The target was phosphoribosylaminoimidazole-succinocarboxamide synthase, an enzyme of purine biosynthesis: MEAMRESSYPNLIYRGKVRDTHDIGDGKFLMVSTDRISAYDVVLPSVVPGKGSVLNQISSFWFGKTQHLVNNHFIELGLDNNQLNLDNGLATRSMIVKKAERVDVECIVRGYITGSAWSEYKSTGKVSGISMPEGLKEGDKFPEPLFTPTTKADEGHDENMTMEEVVDLVGTETADKLTDLSISIYNYAHDFALDTGIIIADTKMEFGFINDELCLIDELLTPDSSRFWDTIGYEPGKSQPNFDKQYVRDWLNSQGWDHNPPAPELPDNVVNITRDRYTEAFTRLTGQTLR

The starting design was an 84-residue minibinder: SYRDLVREFRRQLGSSASEDDILLGMADFFAGIDDDINDSPQYYARSARRMARGEMPEEEARKILRRAIRLYSRLKGLDDSWLN

A model of the two together, with the target as the first chain:
Amino acid sequence: MEAMRESSYPNLIYRGKVRDTHDIGDGKFLMVSTDRISAYDVVLPSVVPGKGSVLNQISSFWFGKTQHLVNNHFIELGLDNNQLNLDNGLATRSMIVKKAERVDVECIVRGYITGSAWSEYKSTGKVSGISMPEGLKEGDKFPEPLFTPTTKADEGHDENMTMEEVVDLVGTETADKLTDLSISIYNYAHDFALDTGIIIADTKMEFGFINDELCLIDELLTPDSSRFWDTIGYEPGKSQPNFDKQYVRDWLNSQGWDHNPPAPELPDNVVNITRDRYTEAFTRLTGQTLR
Amino acid sequence: SYRDLVREFRRQLGSSASEDDILLGMADFFAGIDDDINDSPQYYARSARRMARGEMPEEEARKILRRAIRLYSRLKGLDDSWLN
């Protein structure tokens, strides 16, 4: 599969860390998931061939699966569109979506204790100010999933938010909806994925308004936006076998990289393993062959 | 100035380290957090290093530093009421 670092489709309006967005008129965007990969807030000099197609098609799958919980911006895969003259390389990694007015809250849900939540728990016995049971190990499941939001700014960077700050930003009613929907979507996806052999340990979601209705936008429940662990070999207190960016993050740390640009280039074997793990996640979750 | 904020943070920590070492110690803590769905720790690590090198404008540095200290304090279980 040929790699794509950047989309050359017309009318680019935004180039994110891994996705390119194009205005196609009629209140719609073409969103292109590229093969760029980021870690520790840095876009790496390497690409992972086929990654964009995996992200695109996993997101499409989840938009379909979660539509009974909340509306979303998804219209169709680029693969299913015959009016935009998409070649196959672009079609496999793109989707047509409705334009939405973004809610500036990154909705993070944590089902298992890891990352900054583990760091806080070790020091304080709490996560986001909530007391936790004693004796939890890294990788343990929380008694209940936690909503741990951050800002989503046009300028600057994402910052942790209290619920009071969320309410100040979006109002009480929207804050409550974001919390309830994020947890409901996580719980649904967690239980679904578990039956396929995957633990979704945490995820980040974005919402926007389309015709005054709160809808899911952006990507959804992908290995880039979530931790995907293998149920085989899952054990609290140990490193978890995974189908996500943890393999790349572990390799970068093994090189002694301080997470300042420039990042080291990934060796071919790291790229190939990452590609294979992302593709395996797609196959397990969907039962399909990547298109 | 953001250096005044660093000196007060140092006092709250009970530390005798230099201002640069306070910033670099905070940067190392944040860089070690393995949490890619929340970009804040890595952003704060990089910012604190830039502050230690004098490479960040005063106005922006002060805003970012307050937020970094608040997160650091929450993760370490330290009182942050002095920031208000």

The site mixed charged and greasy surfaces. The binder's loop from Ile33 to Ser40 lay against target Arg110, Arg227 and Arg249, and reached a strand patch formed by Ile108, Asp202 and Lys204. The binder's third helix met the target loops around Asp41 and His259, and its fourth met Glu120 and Glu159. Nothing was measured in a lab: every structure and every outcome here was computed.

The first variant combined D36Y and N38M. Binder Asp36 had formed salt bridges with target Lys245 and Arg249, and Asn38 had hydrogen-bonded to target Asn160. The predicted outcome was a large loss of binding. No reliable pose emerged, so either mutation could have been responsible, though both traded polar partners for greasier bulk.

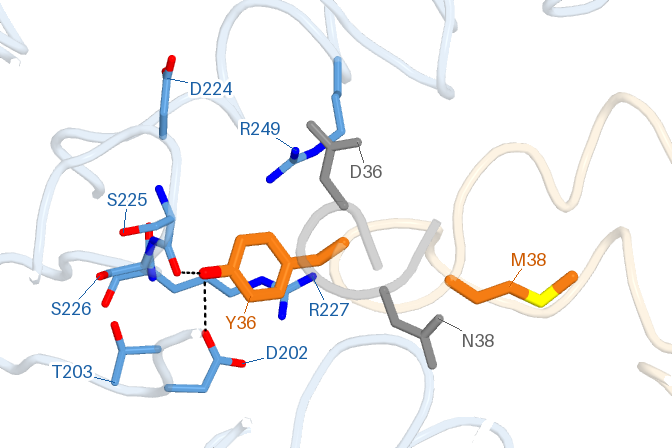
D36Y and N38M near target Arg227 and Arg249, with old side chains gray, new ones orange and target residues blue. These views use one predicted model apiece and draw its polar contacts as dashes; the text counts only contacts that most of the models share.

I37P changed a loop isoleucine that packed against target Ile108, Arg110, Asp202 and Lys204. After this mutation, the binder showed lower predicted affinity than the starting design. Proline kept three of those contacts but lost Arg110, and neighboring Asp36 lost its bridge to target Lys245. The short, rigid ring probably covered the patch less well.

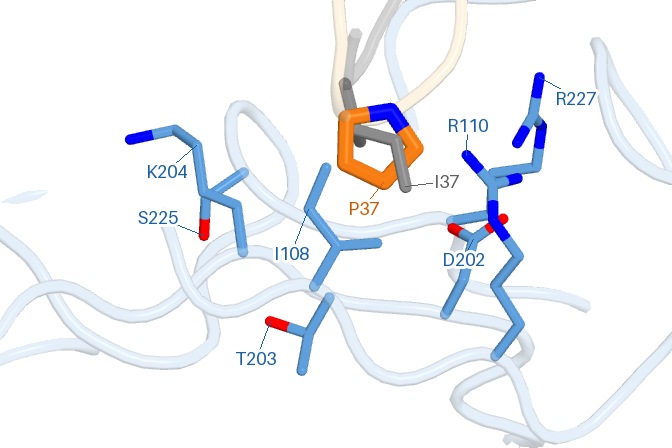
I37P beside target Ile108, Arg110, Asp202 and Lys204.

F29Y added a hydroxyl to a second-helix residue with no lasting target contact. In this variant, modelled recognition of the target was better, and it became the running best. Tyr29 only grazed target Ser119, but binder Ile33 gained packing on Gly115 and Ser119, and Ile37 on Ser226. Some polar contacts disappeared, so the benefit may have come indirectly, from a reseated loop.

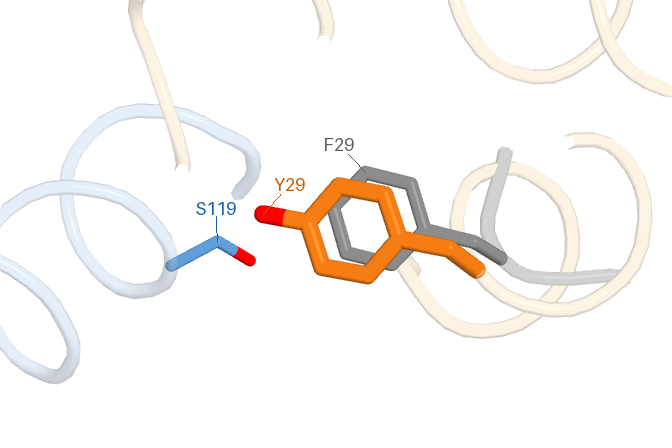
F29Y beside target Ser119.

Y29N, D39H and R46K came together. Besides Tyr29's light touch, binder Asp39 had rested against the like-charged target Asp41, while Arg46 bridged to Asp41 and hydrogen-bonded to the backbone of target Tyr40 and His259. When these entered the running best, predicted binding declined sharply. The pose shifted, Asn29 lost contact and His39 made little. Lys46 kept the backbone bonds but not the salt bridge, one plausible cost among several.

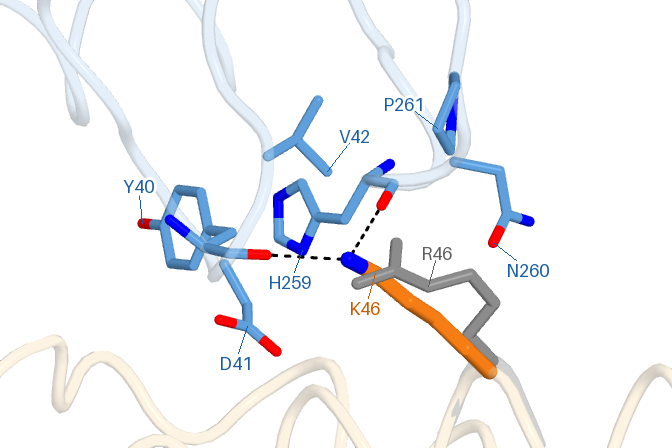
R46K among target Tyr40, Asp41 and His259.

N38E put a charge on the binder residue that hydrogen-bonded to target Asn160. The running best was predicted to be by far the better binder. The variant had no dependable pose, but another carboxylate in an already acidic loop, near target Asp41 and Asp158, may have been repelled.

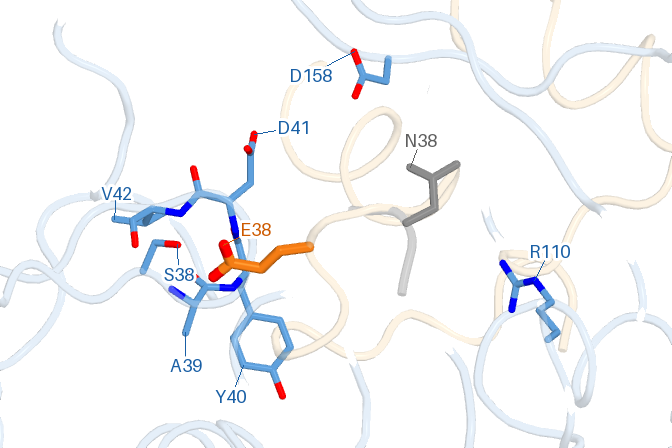
N38E laid onto the earlier pose, near target Asp41, Arg110 and Asp158.

I37S shrank the isoleucine, which in the running best packed against target Ile108, Asp202, Thr203 and Ser226. The computed outcome was a large loss of binding. Serine merely brushed the patch, and binder Ile33 came off target Gly115. A small polar side chain apparently left too much of this surface uncovered.

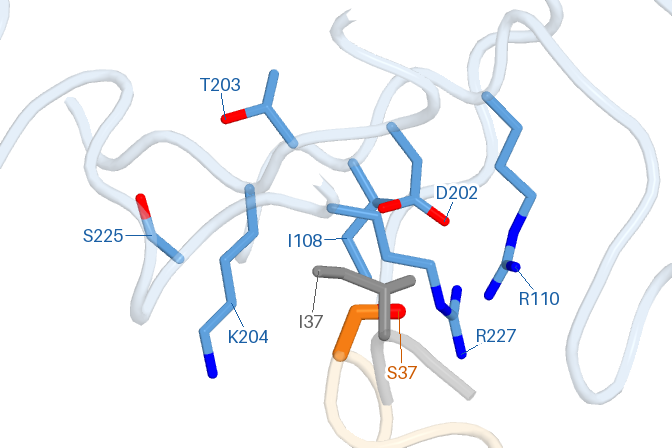
I37S facing target Ile108, Asp202 and Lys204.

D35V and L71G altered binder Asp35, which bridged to target Arg227, and fourth-helix Leu71, which just reached target Asn160. Afterward, predicted affinity fell below that of the running best. Val35 bonded to Arg227 through its backbone and packed on target Gln246 and Arg249, while Gly71 touched nothing and binder Asn38 lost its hydrogen bond. The missing charge or a helix loosened by glycine could each explain the drop.

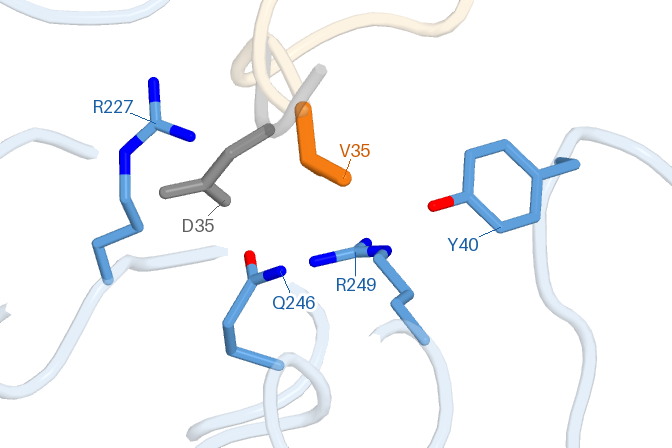
D35V near target Arg227, Gln246 and Arg249.

D35A and R46M removed two binder charges: Asp35, paired with target Arg227, and Arg46, paired with target Asp41 and bonded to nearby backbone. Modelled recognition was much poorer, with no trustworthy pose. Neither replacement could form a salt bridge, although their separate costs remained unknown.

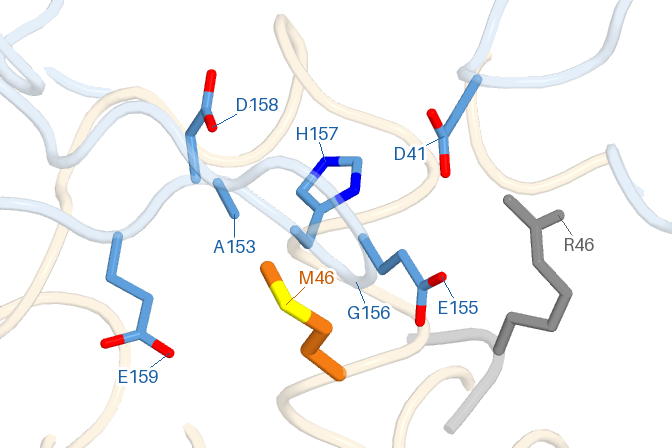
R46M laid onto the earlier pose, near target Asp41, His157 and Asp158.

The next variant carried L24E, I37E and L75M. Binder Leu24 had no steady contact, Ile37 occupied the strand patch, and Leu75 lay on target Ser116 and Glu120. With all three introduced, predicted binding declined steeply. Glu24 stayed clear of the target, and Met75 kept only Ser116. Glu37 bridged to target Arg227 but sat close to Asp202, a likely source of repulsion.

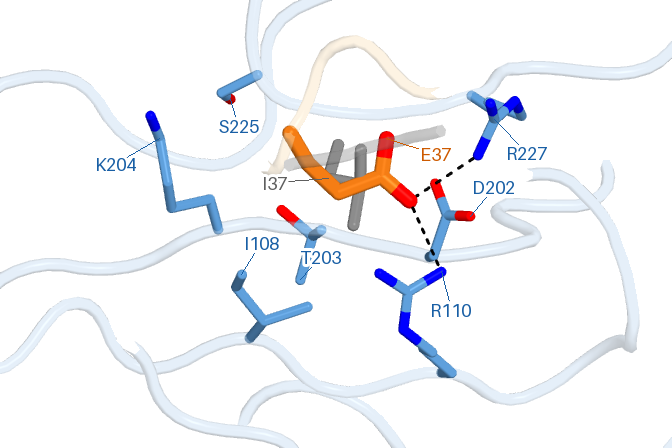
I37E among target Ile108, Asp202 and Arg227.

D36K, R67Q and L75I changed Asp36, which now only skimmed target Arg227, along with Arg67, which bridged to target Glu159, and Leu75, on target Ser116 and Glu120. The running best was expected to outperform this variant by a wide margin. Lys36 bridged to target Asp244, Gln67 hydrogen-bonded to Glu159, and Ile75 packed on Ser119 and Glu120. These contacts did not explain the loss, though lysine may have been unwelcome beside target Arg227 and Lys245.

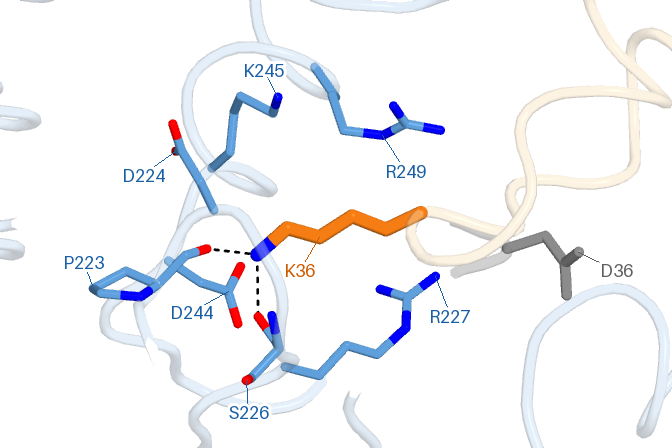
D36K among target Arg227, Asp244 and Lys245.

I37E was then tried alone, again replacing the isoleucine on target Ile108 and Asp202. The predicted outcome was a large loss of binding, so this mutation was damaging without its earlier companions. Glu37 again bridged to target Arg227, but that apparently could not pay for placing a carboxylate against Asp202 and the hydrophobic Ile108.

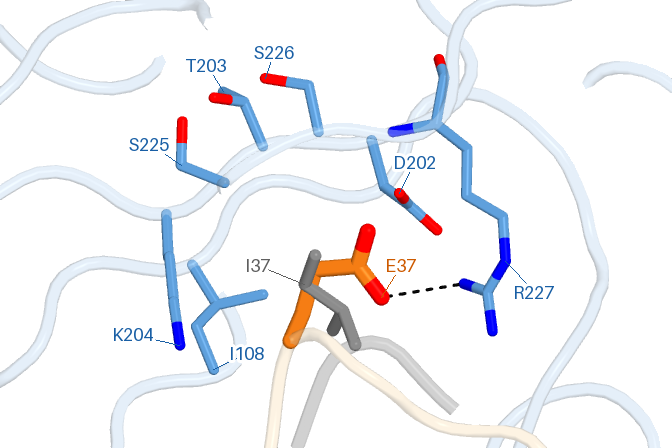
I37E beside target Ile108, Asp202 and Arg227.

D35L replaced the binder aspartate that paired with target Arg227. After this mutation, computed affinity lay far below that of the running best, and the complex could not be placed with confidence. Leucine is close to aspartate in size, which suggested that charge mattered here, in line with the valine and alanine variants.

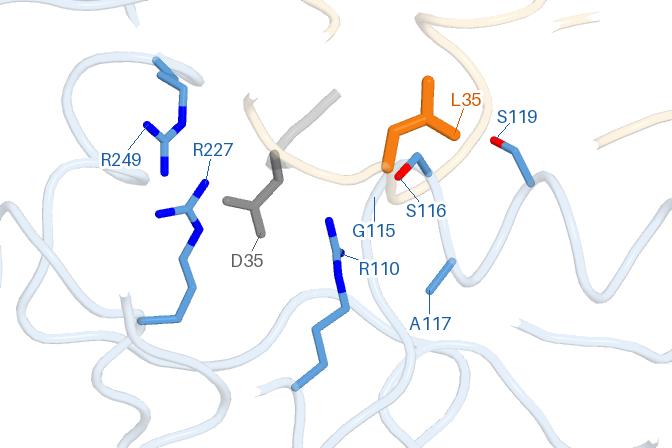
D35L laid onto the earlier pose, near target Arg110, Ser116 and Arg227.

D36Q and D39Y neutralized two loop aspartates, one grazing target Arg227 and the other resting on target Asp41. Predicted recognition was far poorer, and no credible pose was found. The loop may have needed its negative charge to face the target's arginines, but tyrosine's bulk could also have interfered.

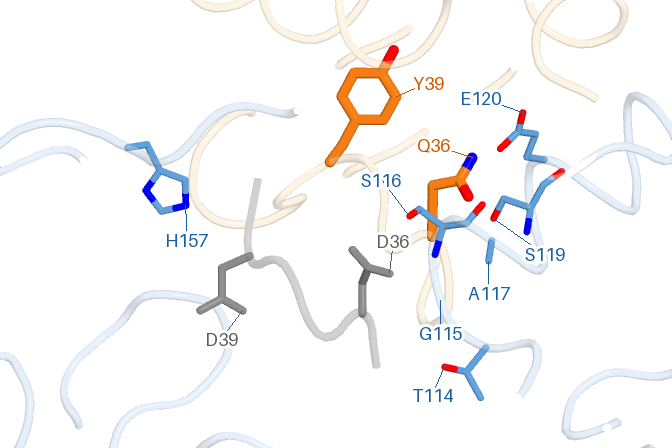
D39Y and D36Q laid onto the earlier pose, near target Ser116, Glu120 and His157.

D39E and R67Q lengthened the acid beside target Asp41 and neutralized the arginine bridging to target Glu159. When they were introduced, predicted binding improved, and both were carried forward. Glu39 reached target Lys17 for a salt bridge and hydrogen-bonded to the backbone of Tyr40 and Asp41, while Gln67 still packed on Glu159. The extra reach plausibly helped, but neither mutation was tested alone.

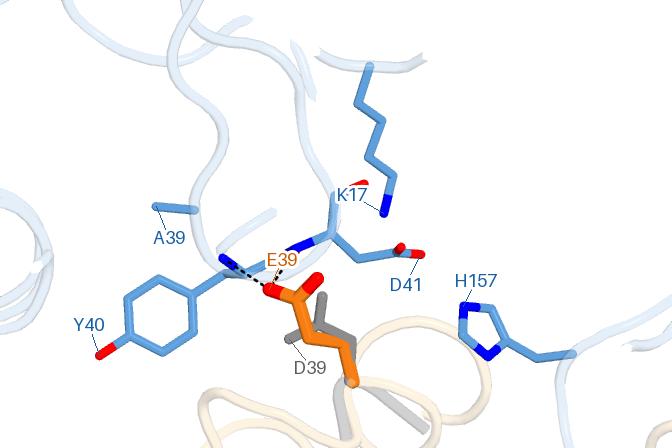
D39E among target Lys17, Tyr40 and Asp41.

D34Y and I37D changed binder Asp34, which bridged to target Arg249 and hydrogen-bonded to Gln246 and Arg227, and Ile37 on the strand patch. The new running best was predicted to be much the stronger binder, and the variant had no convincing pose. An acid at 37 echoed I37E, though losing the Arg249 bridge may also have hurt.

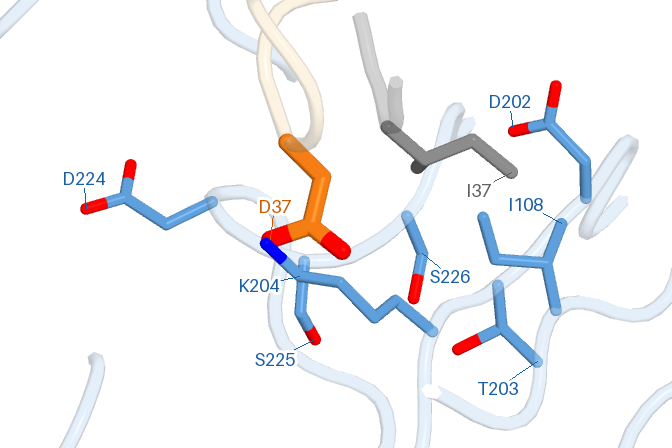
I37D laid onto the earlier pose, near target Ile108, Asp202 and Lys204.

G77Y enlarged a glycine in the loop after the fourth helix, where it lightly touched target Thr124. The modelled outcome was a large loss of binding. Tyr77 did pack on Thr124, but binder Asp36, Tyr43 and Arg49 lost contacts elsewhere. Glycine may have allowed a backbone turn that tyrosine strained.

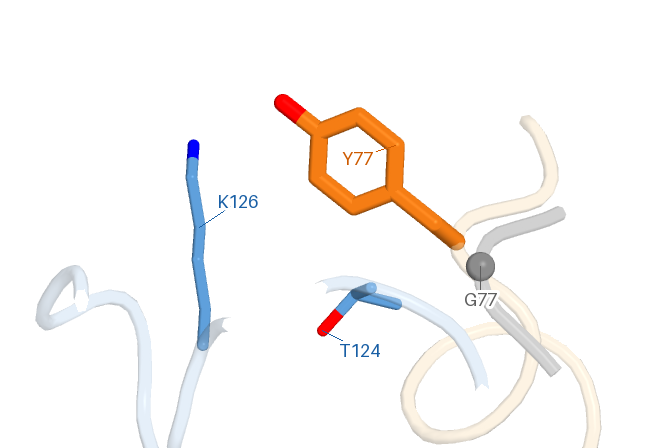
G77Y near target Thr124 and Lys126.

I37P, N38Y and A48L came together. Binder Ile37 had covered the strand patch, Asn38 had bonded to target Asn160, and third-helix Ala48 had no steady contact. Afterward, the binder showed higher predicted affinity, and all three were kept. The pose shifted: Pro37 moved onto target Arg227, while Tyr38 took over the patch, packing on Ile108, Asp202, Thr203 and Lys204 and hydrogen-bonding to Asp202 and the backbone of Asp202, Thr203 and Ser225. Leu48 stayed off the target. Proline, costly alone earlier, may have worked here because tyrosine filled the vacated space, though no mutation could be credited separately.

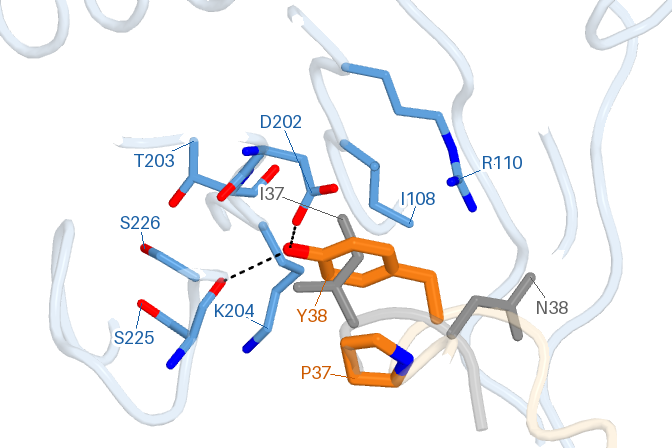
N38Y and I37P beside target Ile108, Asp202, Thr203 and Lys204.

That variant was the best overall. It carried F29Y, I37P, N38Y, D39E, A48L and R67Q, and was predicted to bind far better than the start, with a confidently modelled interface: SYRDLVREFRRQLGSSASEDDILLGMADYFAGIDDDPYESPQYYARSLRRMARGEMPEEEARKILRQAIRLYSRLKGLDDSWLN

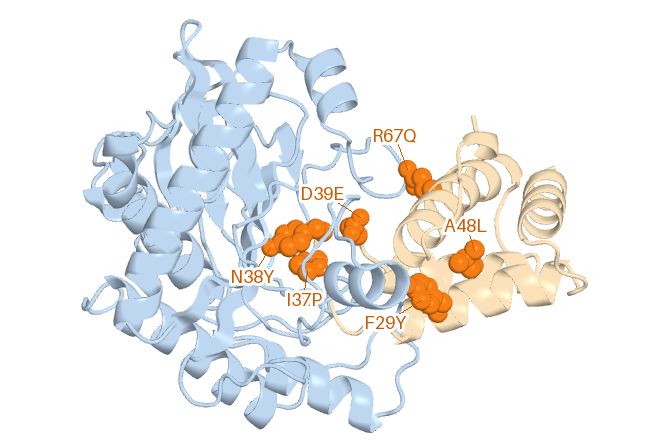
The final complex, with the target pale blue, the binder pale orange and side chains that differ from the start as orange spheres.

The predictions favored an acidic binder loop facing the target's arginines. In the final model, Asp34 and Asp35 paired with target Arg249, Asp36 with Arg110 and Arg227, and Glu39 with Arg110. They also favored a large uncharged side chain on the patch around target Ile108 and Asp202, either Ile37 or, alongside Pro37, Tyr38 with its added hydrogen bonds.

Around that core, the favored design kept binder Tyr29, with Ile33 on target Gly115 and Ser119, Arg46 on target Asp41, and Leu75 on target Ser116 and Glu120. The predictions argued against serine or an acid at 37, glutamate at 38 and tyrosine at 77. Every variant that removed a loop acid also fared worse, though only D35L showed this in isolation.